# Designing a minibinder for protein disulfide-isomerase A3

The target is the thioredoxin domain of protein disulfide-isomerase A3 from Pongo abelii.

Target sequence: SRDGKALERFLQDYFDGNLKRYLKSEPIPESNDGPVKVVVAENFDEIVNNENKDVLIEFYAPWCGHCKNLEPKYKELGEKLSKDPNIVIAKMDATANDVPSPYEVRGFPTIYFSPANKKLNPKKYEGGRELSDFISYLQREAT

Starting binder: MSEEEMKQVLKRMIREQNREMYAELNEARARGASEAEVKRMYEALMKREFRSFMRVLHAWVRASQ

Modelled complex:
């Protein structure tokens, strides 16, 4: 409104929400145009819970050897899918960011598929870690 | 400036503040701050930034009178 009351409420709601729930997060990256989208706790909802997208997300740790071995294959996956506007390939450092419910990370890497329009029911990826394994999975599961 | 344009300005300020705040918190972690100390820093920064954003908004309201 012209007296600023709606904007005051907007600010109040934002800051009260953040004070009630501390969130460990890395800074949101200034640029996120790469083939694998970088997710942090602060942009998780925008990227992973976007109802219009199928999202494959890897939760990794910087010290994890299996995660390092996966990295080039996961980047290639992101590159191959970069022209599909309905699929997002994403990664998140789960040692530096709180991981929201219902995602559970007990080891690394942990990979989940978050289907479009079913964001409360992400599925843990239990398939192989070769490029062809990811492609086959996404061909079966993407909407 | 319209109310909608002011809302977009506030959203941009929030994004910039969040980036700066989390960089500061993570630097403190790198220097050995505990998670309890980082949480206290977070709360102090959020309260300071709220006051700053409210001052910006109230200045815009006065200029729009």
């Amino acid at each position: 409104s012209r007296d600023g009351k709606a904007l005051e409420r907007f600010l109040q709601d934002y800051f009260d929400g953040n004070l009630k729930r501390y969130l460990k997060s890395e800074p949101i990256p200034e640029s996120n145009d790469g083939p694998v989208k970088v997710v942090v706790a602060e942009n998780f909802d925008e990227i992973v819970n976007n109802e219009n997208k199928d999202v494959l997300i890897e939760f990794y740790a910087p010290w994890c050897g299996h995660c390092k071995n996966l990295e080039p294959k996961y980047k290639e996956l992101g590159e191959k899918l970069s022209k599909d506007p309905n699929i997002v390939i994403a990664k998140m450092d789960a040692t530096a960011n709180d991981v929201p419910s219902p995602y559970e990370v007990r080891g690394f890497p942990t990979i989940y598929f978050s289907p479009a329009n079913k964001k409360l029911n992400p599925k843990k990826y239990e398939g192989g870690r070769e490029l062809s394994d990811f492609i086959s999975y996404l061909q079966r599961e993407a909407t | 400036m319209s109310e909608e344009e002011m809302k977009q300005v506030l959203k941009r300020m929030i994004r910039e503040q969040n980036r700066e705040m989390y960089a500061e918190l993570n630097e403190a972690r790198a220097r050995g701050a505990s998670e309890a100390e980082v949480k206290r820093m977070y709360e102090a920064l959020m309260k300071r930034e709220f006051r700053s954003f409210m001052r910006v908004l109230h200045a815009w309201v006065r200029a729009s009178q």

All structures and binding outcomes here are computed predictions rather than measurements.

## Helix 2 and the target's helical face

What does M46A, in binder helix 2, do to the starting design?

Result: The swap is predicted to impair binding, so the starting design remains the template, the best design so far. Met46 rests against target Phe15, Asn18 and Leu19. Alanine probably cannot fill that space, and the variant has no reliable bound position.

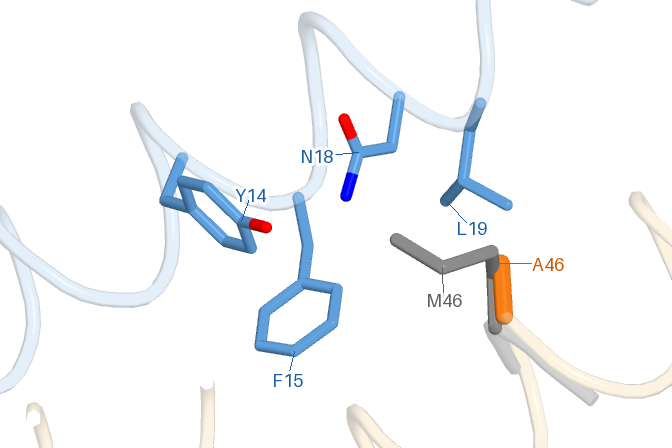
M46A, with the old side chain gray, the new one orange, and target Tyr14, Phe15, Asn18 and Leu19 blue. Throughout, dashed lines are the polar contacts of just the one model drawn; a bond that most other predictions lack is treated as absent in the text.

How does E35F + F50A, also in helix 2, fare?

Result: It ranks lower, and its placement is uncertain. Binder Glu35 only grazes target Tyr22 and Lys24, whereas Phe50 covers target Leu11, Gln12 and Phe15. Losing that ring is a plausible cost, though neither swap is tested alone.

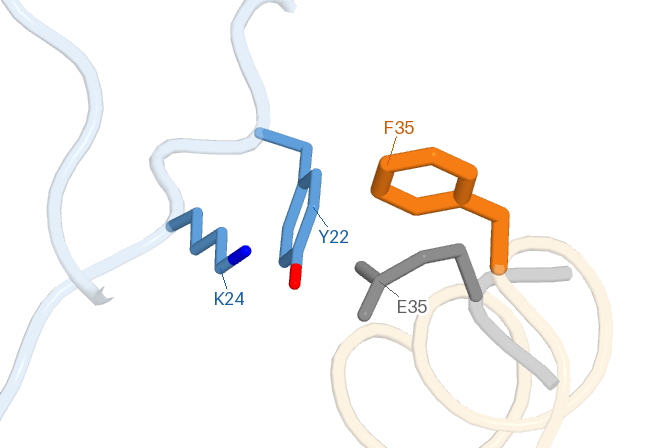
E35F near target Tyr22 and Lys24, with the variant overlaid on the earlier pose.

What about E35L + F53H?

Result: This pair is predicted to impair binding and yields no dependable complex. Leucine removes a charge at the interface's edge, while histidine puts a more polar ring where binder Phe53 meets target Leu11 and Phe15. Either change could be responsible.

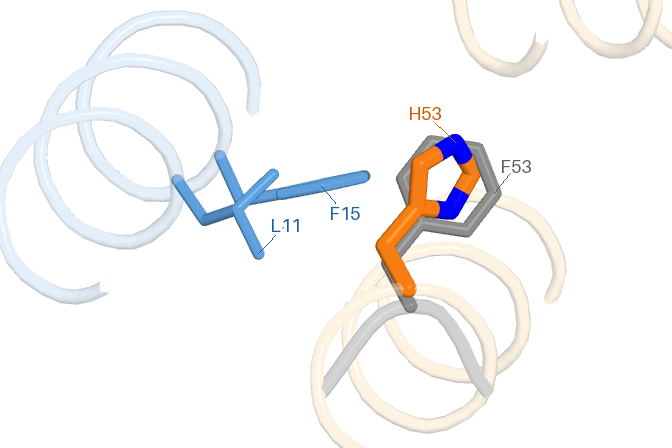
F53H beside target Leu11 and Phe15, with the variant overlaid on the earlier pose.

## Helix 1 along the target's loop and helix

How does R19H, in helix 1, compare?

Result: It ranks higher and becomes the template. Arg19 touches target Glu30; His19 keeps that contact and adds target Pro27. Packing a ring against proline may explain the gain, even though binder Tyr22 loses its hydrogen bond to target Glu42.

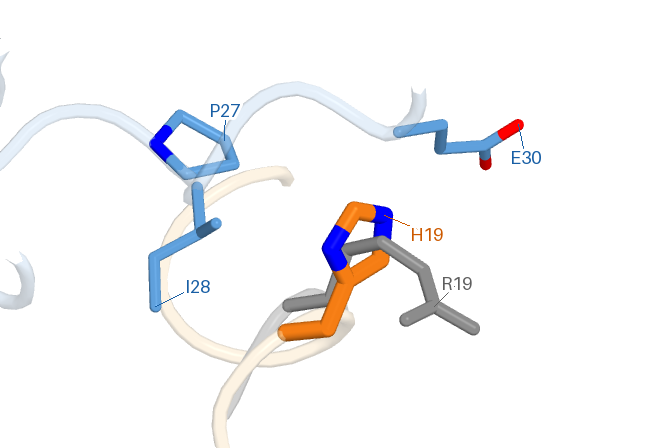
R19H with target Pro27, Ile28 and Glu30.

What follows from R29Y, farther along helix 1?

Result: Predicted binding is greatly impaired. Arg29 hydrogen-bonds to target Tyr22 and lies against target Lys24, close to its positive charge. Tyrosine would remove that repulsion, yet the variant cannot be placed confidently, leaving the loss unexplained.

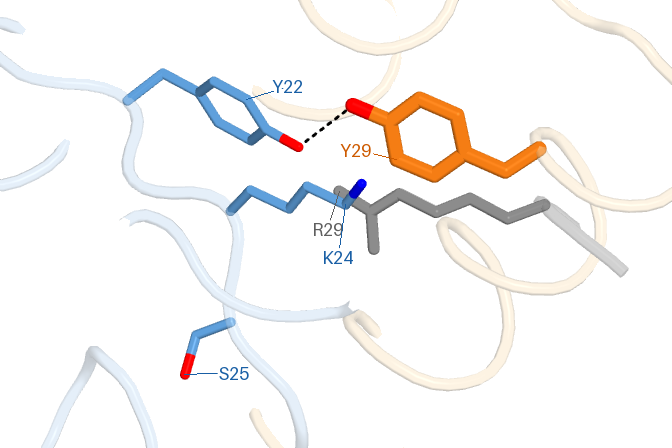
R29Y with target Tyr22, Lys24 and Ser25.

Where does K7Q + I14Y + N18Y rank?

Result: Far lower, with no trustworthy pose. In the template, binder Lys7 meets target Leu7 and Phe10, binder Ile14 meets target Phe10 and Tyr14, and binder Asn18 meets target Glu42. Two bulky tyrosines may crowd this face of helix 1, but the three effects cannot be separated.

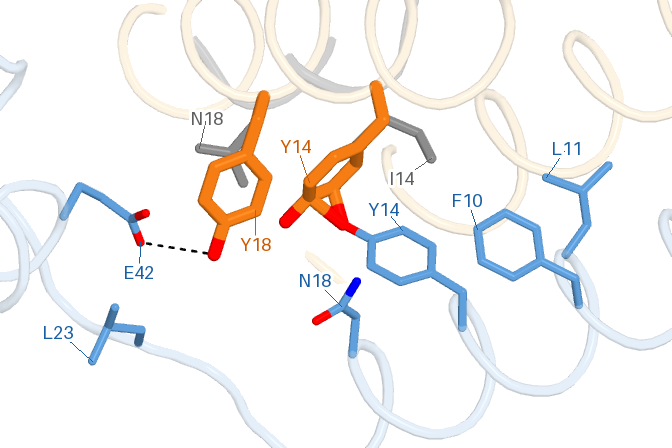
I14Y + N18Y among target Phe10, Leu11, Tyr14, Asn18, Leu23 and Glu42.

## The hydrophobic patch and the flank at target Tyr22

What does K11V + M46D + F50S do?

Result: It is predicted to impair binding severely, and no clear binding mode emerges. Binder Lys11 touches target Phe10, while Met46 and Phe50 share target Phe15. All three side chains shrink, and aspartate brings a charge to a largely nonpolar patch, so lost packing and the cost of burying charge may both contribute.

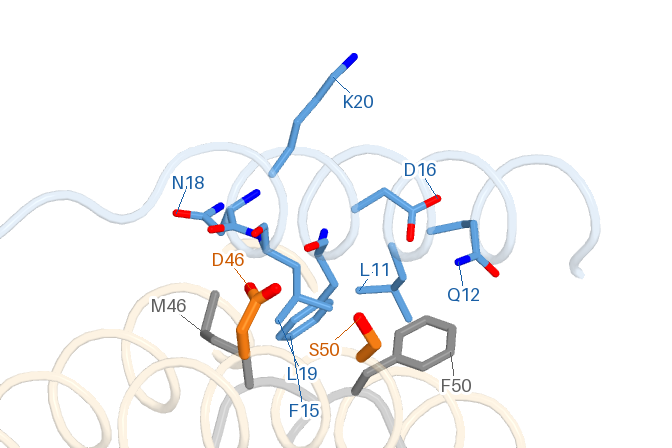
M46D + F50S overlaid on the earlier pose, with target Leu11, Gln12, Phe15, Asp16, Asn18, Leu19 and Lys20.

How does the template respond to R29M?

Result: The variant ranks far lower and has no reliable placement. Methionine keeps a long, flexible side chain but cannot replace arginine's hydrogen bond to target Tyr22. That is at most a partial explanation, since tyrosine can form hydrogen bonds and also fares poorly on this template.

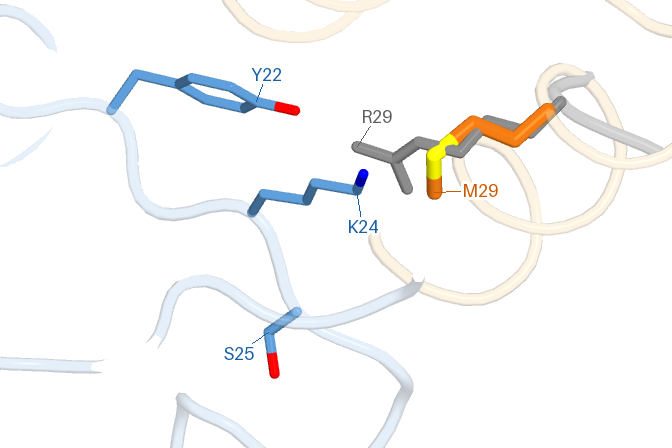
R29M overlaid on the earlier pose, with target Tyr22, Lys24 and Ser25.

What happens with K7L + F53A, one swap in each helix?

Result: The pair is predicted to improve binding, and both swaps carry forward. Binder Leu7 meets target Leu7 and Phe10 as lysine does, plausibly a better nonpolar match. Binder Ala53 keeps target Leu11 but gives up Phe15, which binder Ile14 now reaches. Binder His19 gains a hydrogen bond to the backbone of target Ile28, while binder His58 loses one to target Glu8. Neither swap can take sole credit.

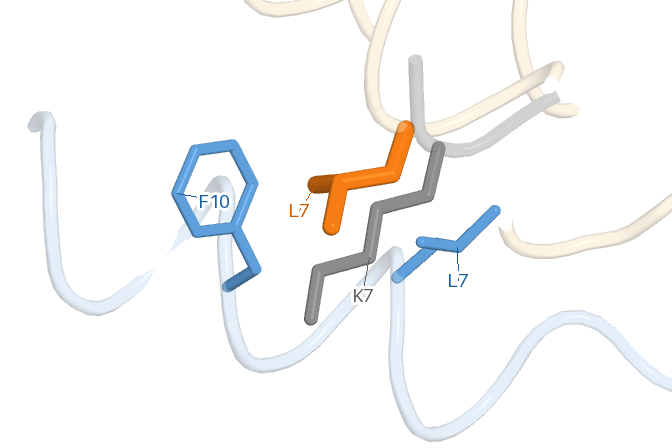
K7L against target Leu7 and Phe10.

How does E35D + Y42W, in helix 2, compare?

Result: It ranks far lower. Binder Trp42 adds contacts with target Leu19 and Arg21 but lacks tyrosine's hydrogen bond to the backbone of target Asn18. Binder Asp35 makes no consistent contact, and binder Glu43 leaves target Leu19. The lost bond may matter more than the broader packing, though the swaps are not separated.

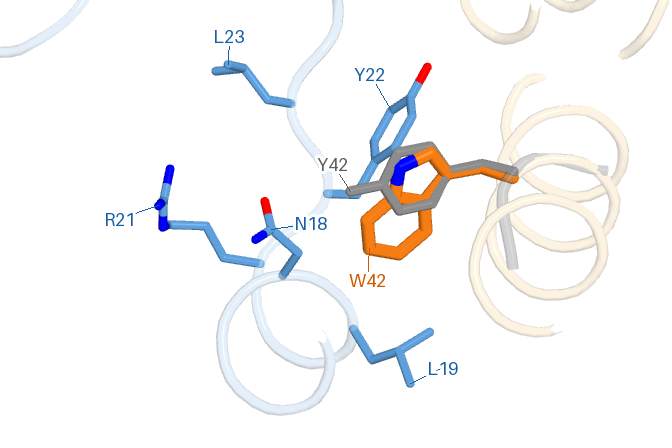
Y42W with target Asn18, Leu19, Arg21, Tyr22 and Leu23.

## The margins of both binder helices

What is the effect of A23R, in helix 1?

Result: The variant ranks higher and is the new template. Like alanine, Arg23 only brushes target Pro27, so its own contacts do not explain the gain. Neighbouring binder Tyr22 now reaches target Glu26, suggesting an indirect effect.

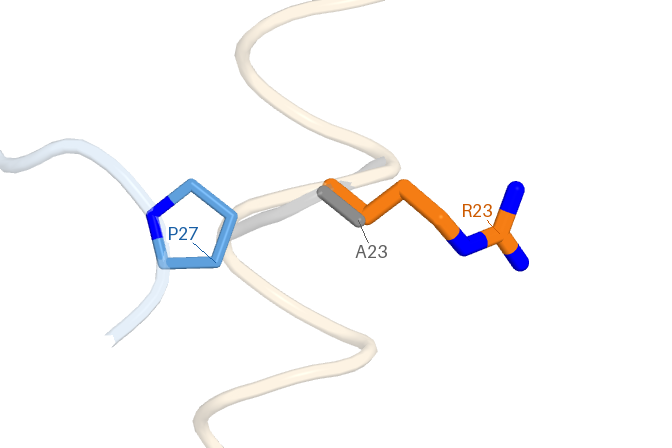
A23R near target Pro27.

And E49H, in helix 2?

Result: This swap is predicted to impair binding. Both side chains lie against target Phe15, so the visible losses are elsewhere: binder His19 leaves target Glu30, and binder Tyr22 leaves target Glu26. The binder may sit a little differently.

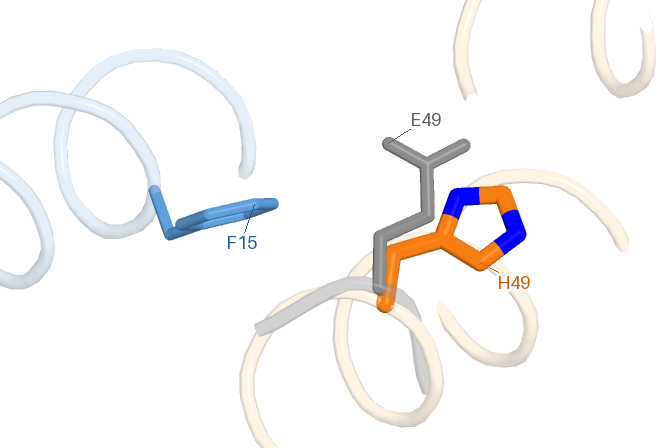
E49H beside target Phe15.

Where does L7E + R29Y + F50Y rank?

Result: Higher, and all three swaps enter the template. Binder Glu7 keeps target Leu7 but loses Phe10, and binder Tyr50 keeps target Gln12 and Phe15 but loses Leu11. Binder Trp60 also leaves target Leu7. Tyr29 preserves arginine's hydrogen bond to target Tyr22 and its packing against Lys24. These contacts do not explain the gain, and because R29Y alone ranks far lower on an earlier template, its effect seems to depend on context.

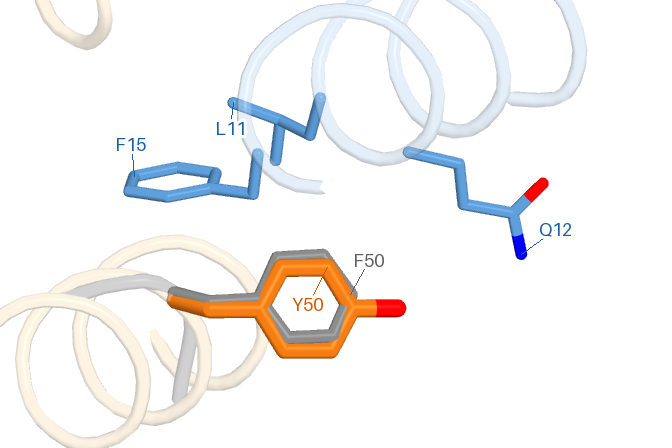
F50Y with target Leu11, Gln12 and Phe15.

What does S2E + N18A do, in the binder's opening loop and helix 1?

Result: Predicted binding is sharply impaired. Binder Ser2 scarcely reaches target Arg2, but binder Asn18 hydrogen-bonds to target Tyr14 and Glu42, linking the target's helix and loop. Neither replacement holds a lasting contact. Losing the asparagine's bonds is the likelier cause, though it is not isolated.

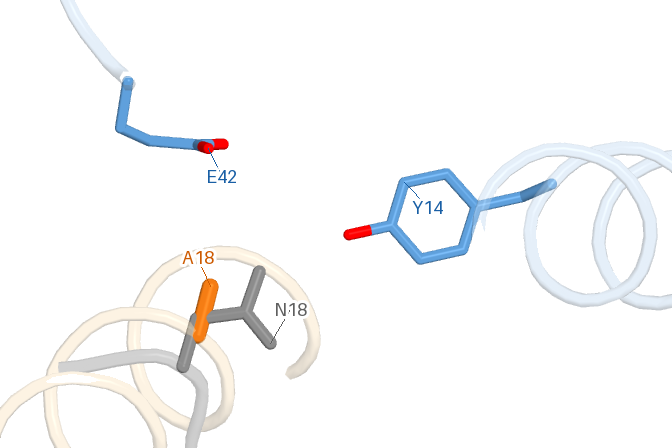
N18A with target Tyr14 and Glu42.

## Helix 2 around target Phe15, Asn18 and Tyr22

How does E7L + M46Q + E49H fare?

Result: It ranks lower. Binder Leu7 regains target Phe10 and His49 stays on target Phe15, but Gln46 reaches only Phe15, losing methionine's contacts with target Asn18 and Leu19. Binder His19 also loses its bond to the backbone of target Ile28, and binder Lys39 leaves target Tyr22. The scattered losses suggest a shifted fit.

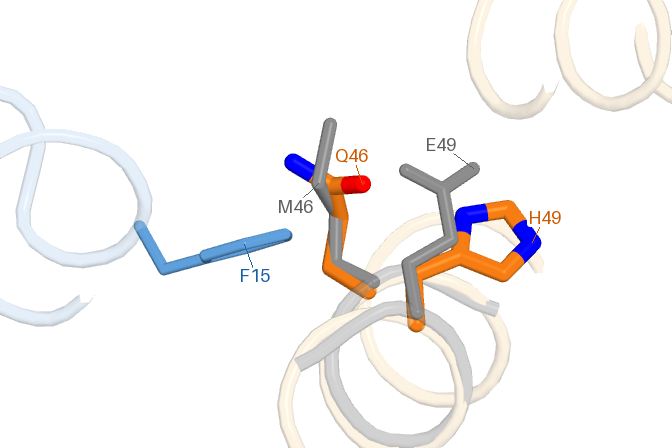
M46Q + E49H beside target Phe15, with the old binder overlaid on the new pose.

What about M46Q + E49H, with binder Glu7 left in place?

Result: This pair is predicted to improve binding and joins the template. Gln46 keeps target Phe15, Asn18 and Leu19 and adds a hydrogen bond to Asn18, while His49 stays on Phe15. Glutamine's length and polar tip plausibly suit this mixed surface, though it is never tested alone. The previous variant differs only by E7L, so glutamate is favored over leucine at binder position 7 in this setting.

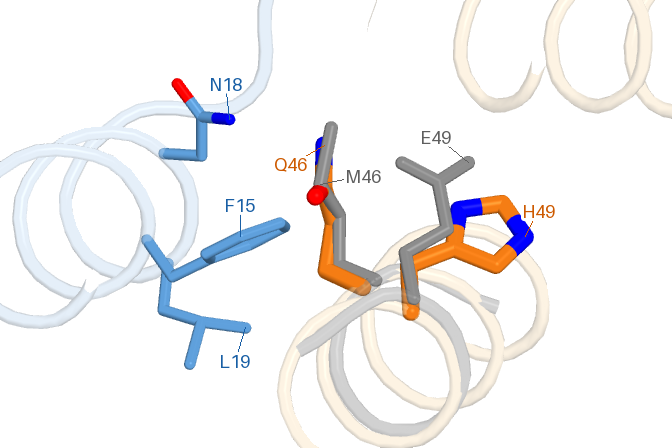
M46Q + E49H with target Phe15, Asn18 and Leu19.

What comes of Y42N + Q46W + Y50H?

Result: The variant ranks far lower. Binder Asn42 barely reaches target Arg21, giving up tyrosine's hold on target Asn18 and Tyr22. Trp46 spreads over target Tyr14, Phe15, Leu19 and Arg21 and bonds to the Phe15 backbone, but loses target Asn18. His50 keeps only target Phe15, whereas this template's Tyr50 also meets Leu11 and Gln12. Binder Ile14 leaves target Phe15, and binder His19 replaces binder Asn18 in bonding to target Glu42. The combined losses probably outweigh tryptophan's new contacts.

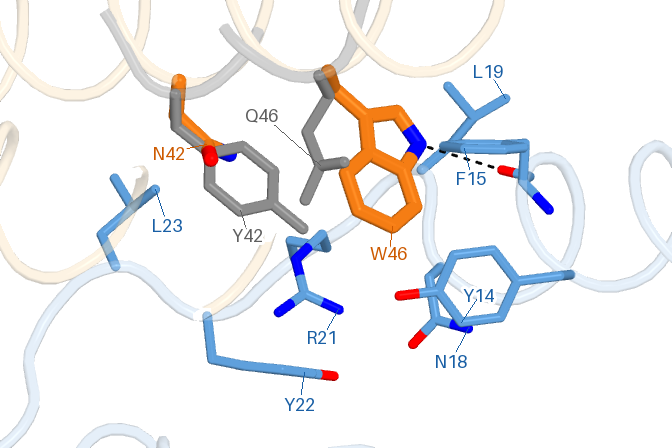
Y42N + Q46W among target Tyr14, Phe15, Asn18, Leu19, Arg21, Tyr22 and Leu23.

How does K39M compare?

Result: It is predicted to impair binding greatly, leaving no convincing pose. Lys39 lies against target Tyr22. Methionine is similar in length, so lysine's charged tip may matter, perhaps through attraction to the aromatic ring, but the contacts do not establish this.

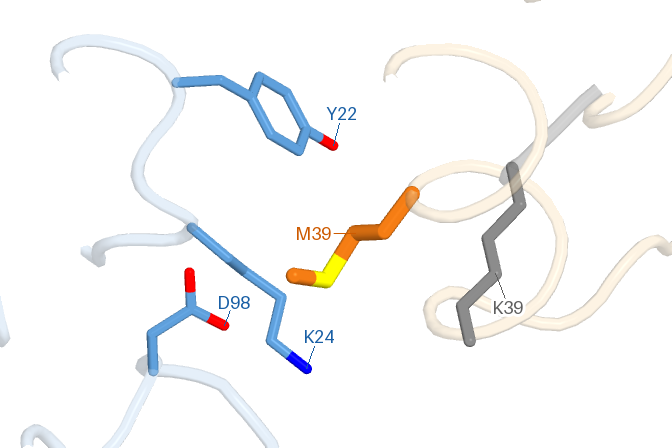
K39M with target Tyr22, Lys24 and Asp98.

What does Q46L do?

Result: It ranks far lower. Leucine still touches target Phe15, Asn18 and Leu19 but cannot make glutamine's hydrogen bond. Binder Asn18 also loses target Glu42, and binder His19 loses target Pro27. Methionine serves earlier templates without that bond, so leucine's shorter, branched shape may contribute too.

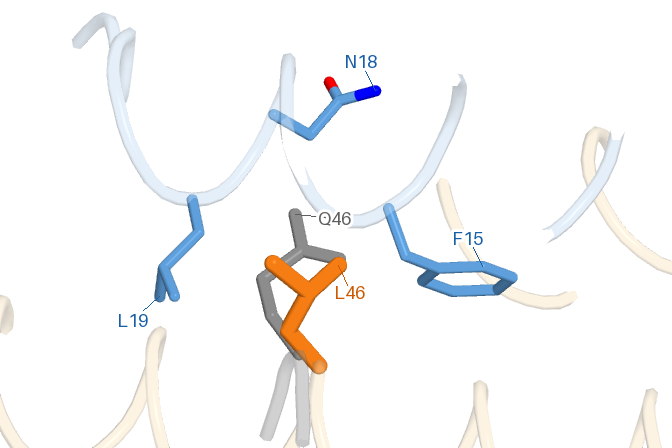
Q46L with target Phe15, Asn18 and Leu19.

## The whole interface

The best design carries K7E + R19H + A23R + R29Y + M46Q + E49H + F50Y + F53A relative to the start. It ranks far higher than the starting design, and its interface is confidently predicted.

Final binder: MSEEEMEQVLKRMIREQNHEMYRELNEAYARGASEAEVKRMYEALQKRHYRSAMRVLHAWVRASQ

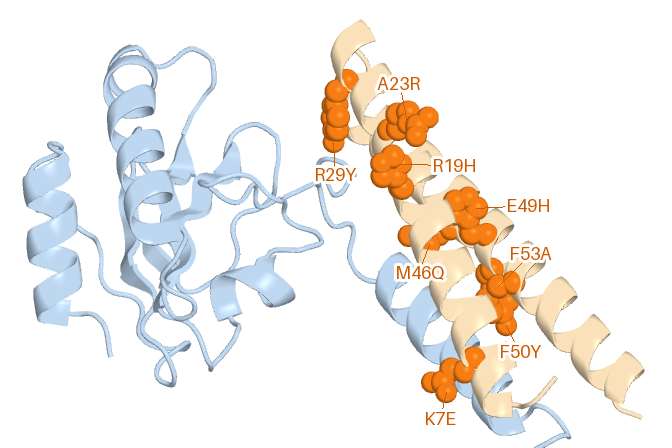
The final complex, with the target pale blue, the binder pale orange, and side chains that differ from the start as orange spheres.

The predictions favor a nonpolar face bordered by well-placed hydrogen bonds. Binder Met6, Leu10, Ile14, Met54 and Leu57 together cover target Leu7, Phe10, Leu11, Tyr14 and Phe15. Binder position 46 appears to need a long, unbranched side chain, with glutamine, alongside His49, adding a bond to target Asn18. Phenylalanine or tyrosine suits position 50, while alanine can suffice at 53, although both lessons come from combined swaps.

Around that face, the models favor keeping binder Asn18 for target Tyr14 and Glu42, and binder Tyr42 for the backbone of target Asn18. Along the target's loop, they favor binder His19 against Pro27, Arg23 nearby, and Lys39 against target Tyr22. Binder Tyr22 and Asn26, never swapped, bond to the loop's backbone. Binder position 29 bonds to target Tyr22 through arginine or, in a suitable background, tyrosine.

The predictions argue against alanine or leucine at binder position 46, methionine at 29 or 39, and combinations that remove binder Asn18 or Tyr42 or shrink the ring at 50. Extra bulk or hydrophobicity does not reliably improve predicted binding here, particularly when it costs a hydrogen bond.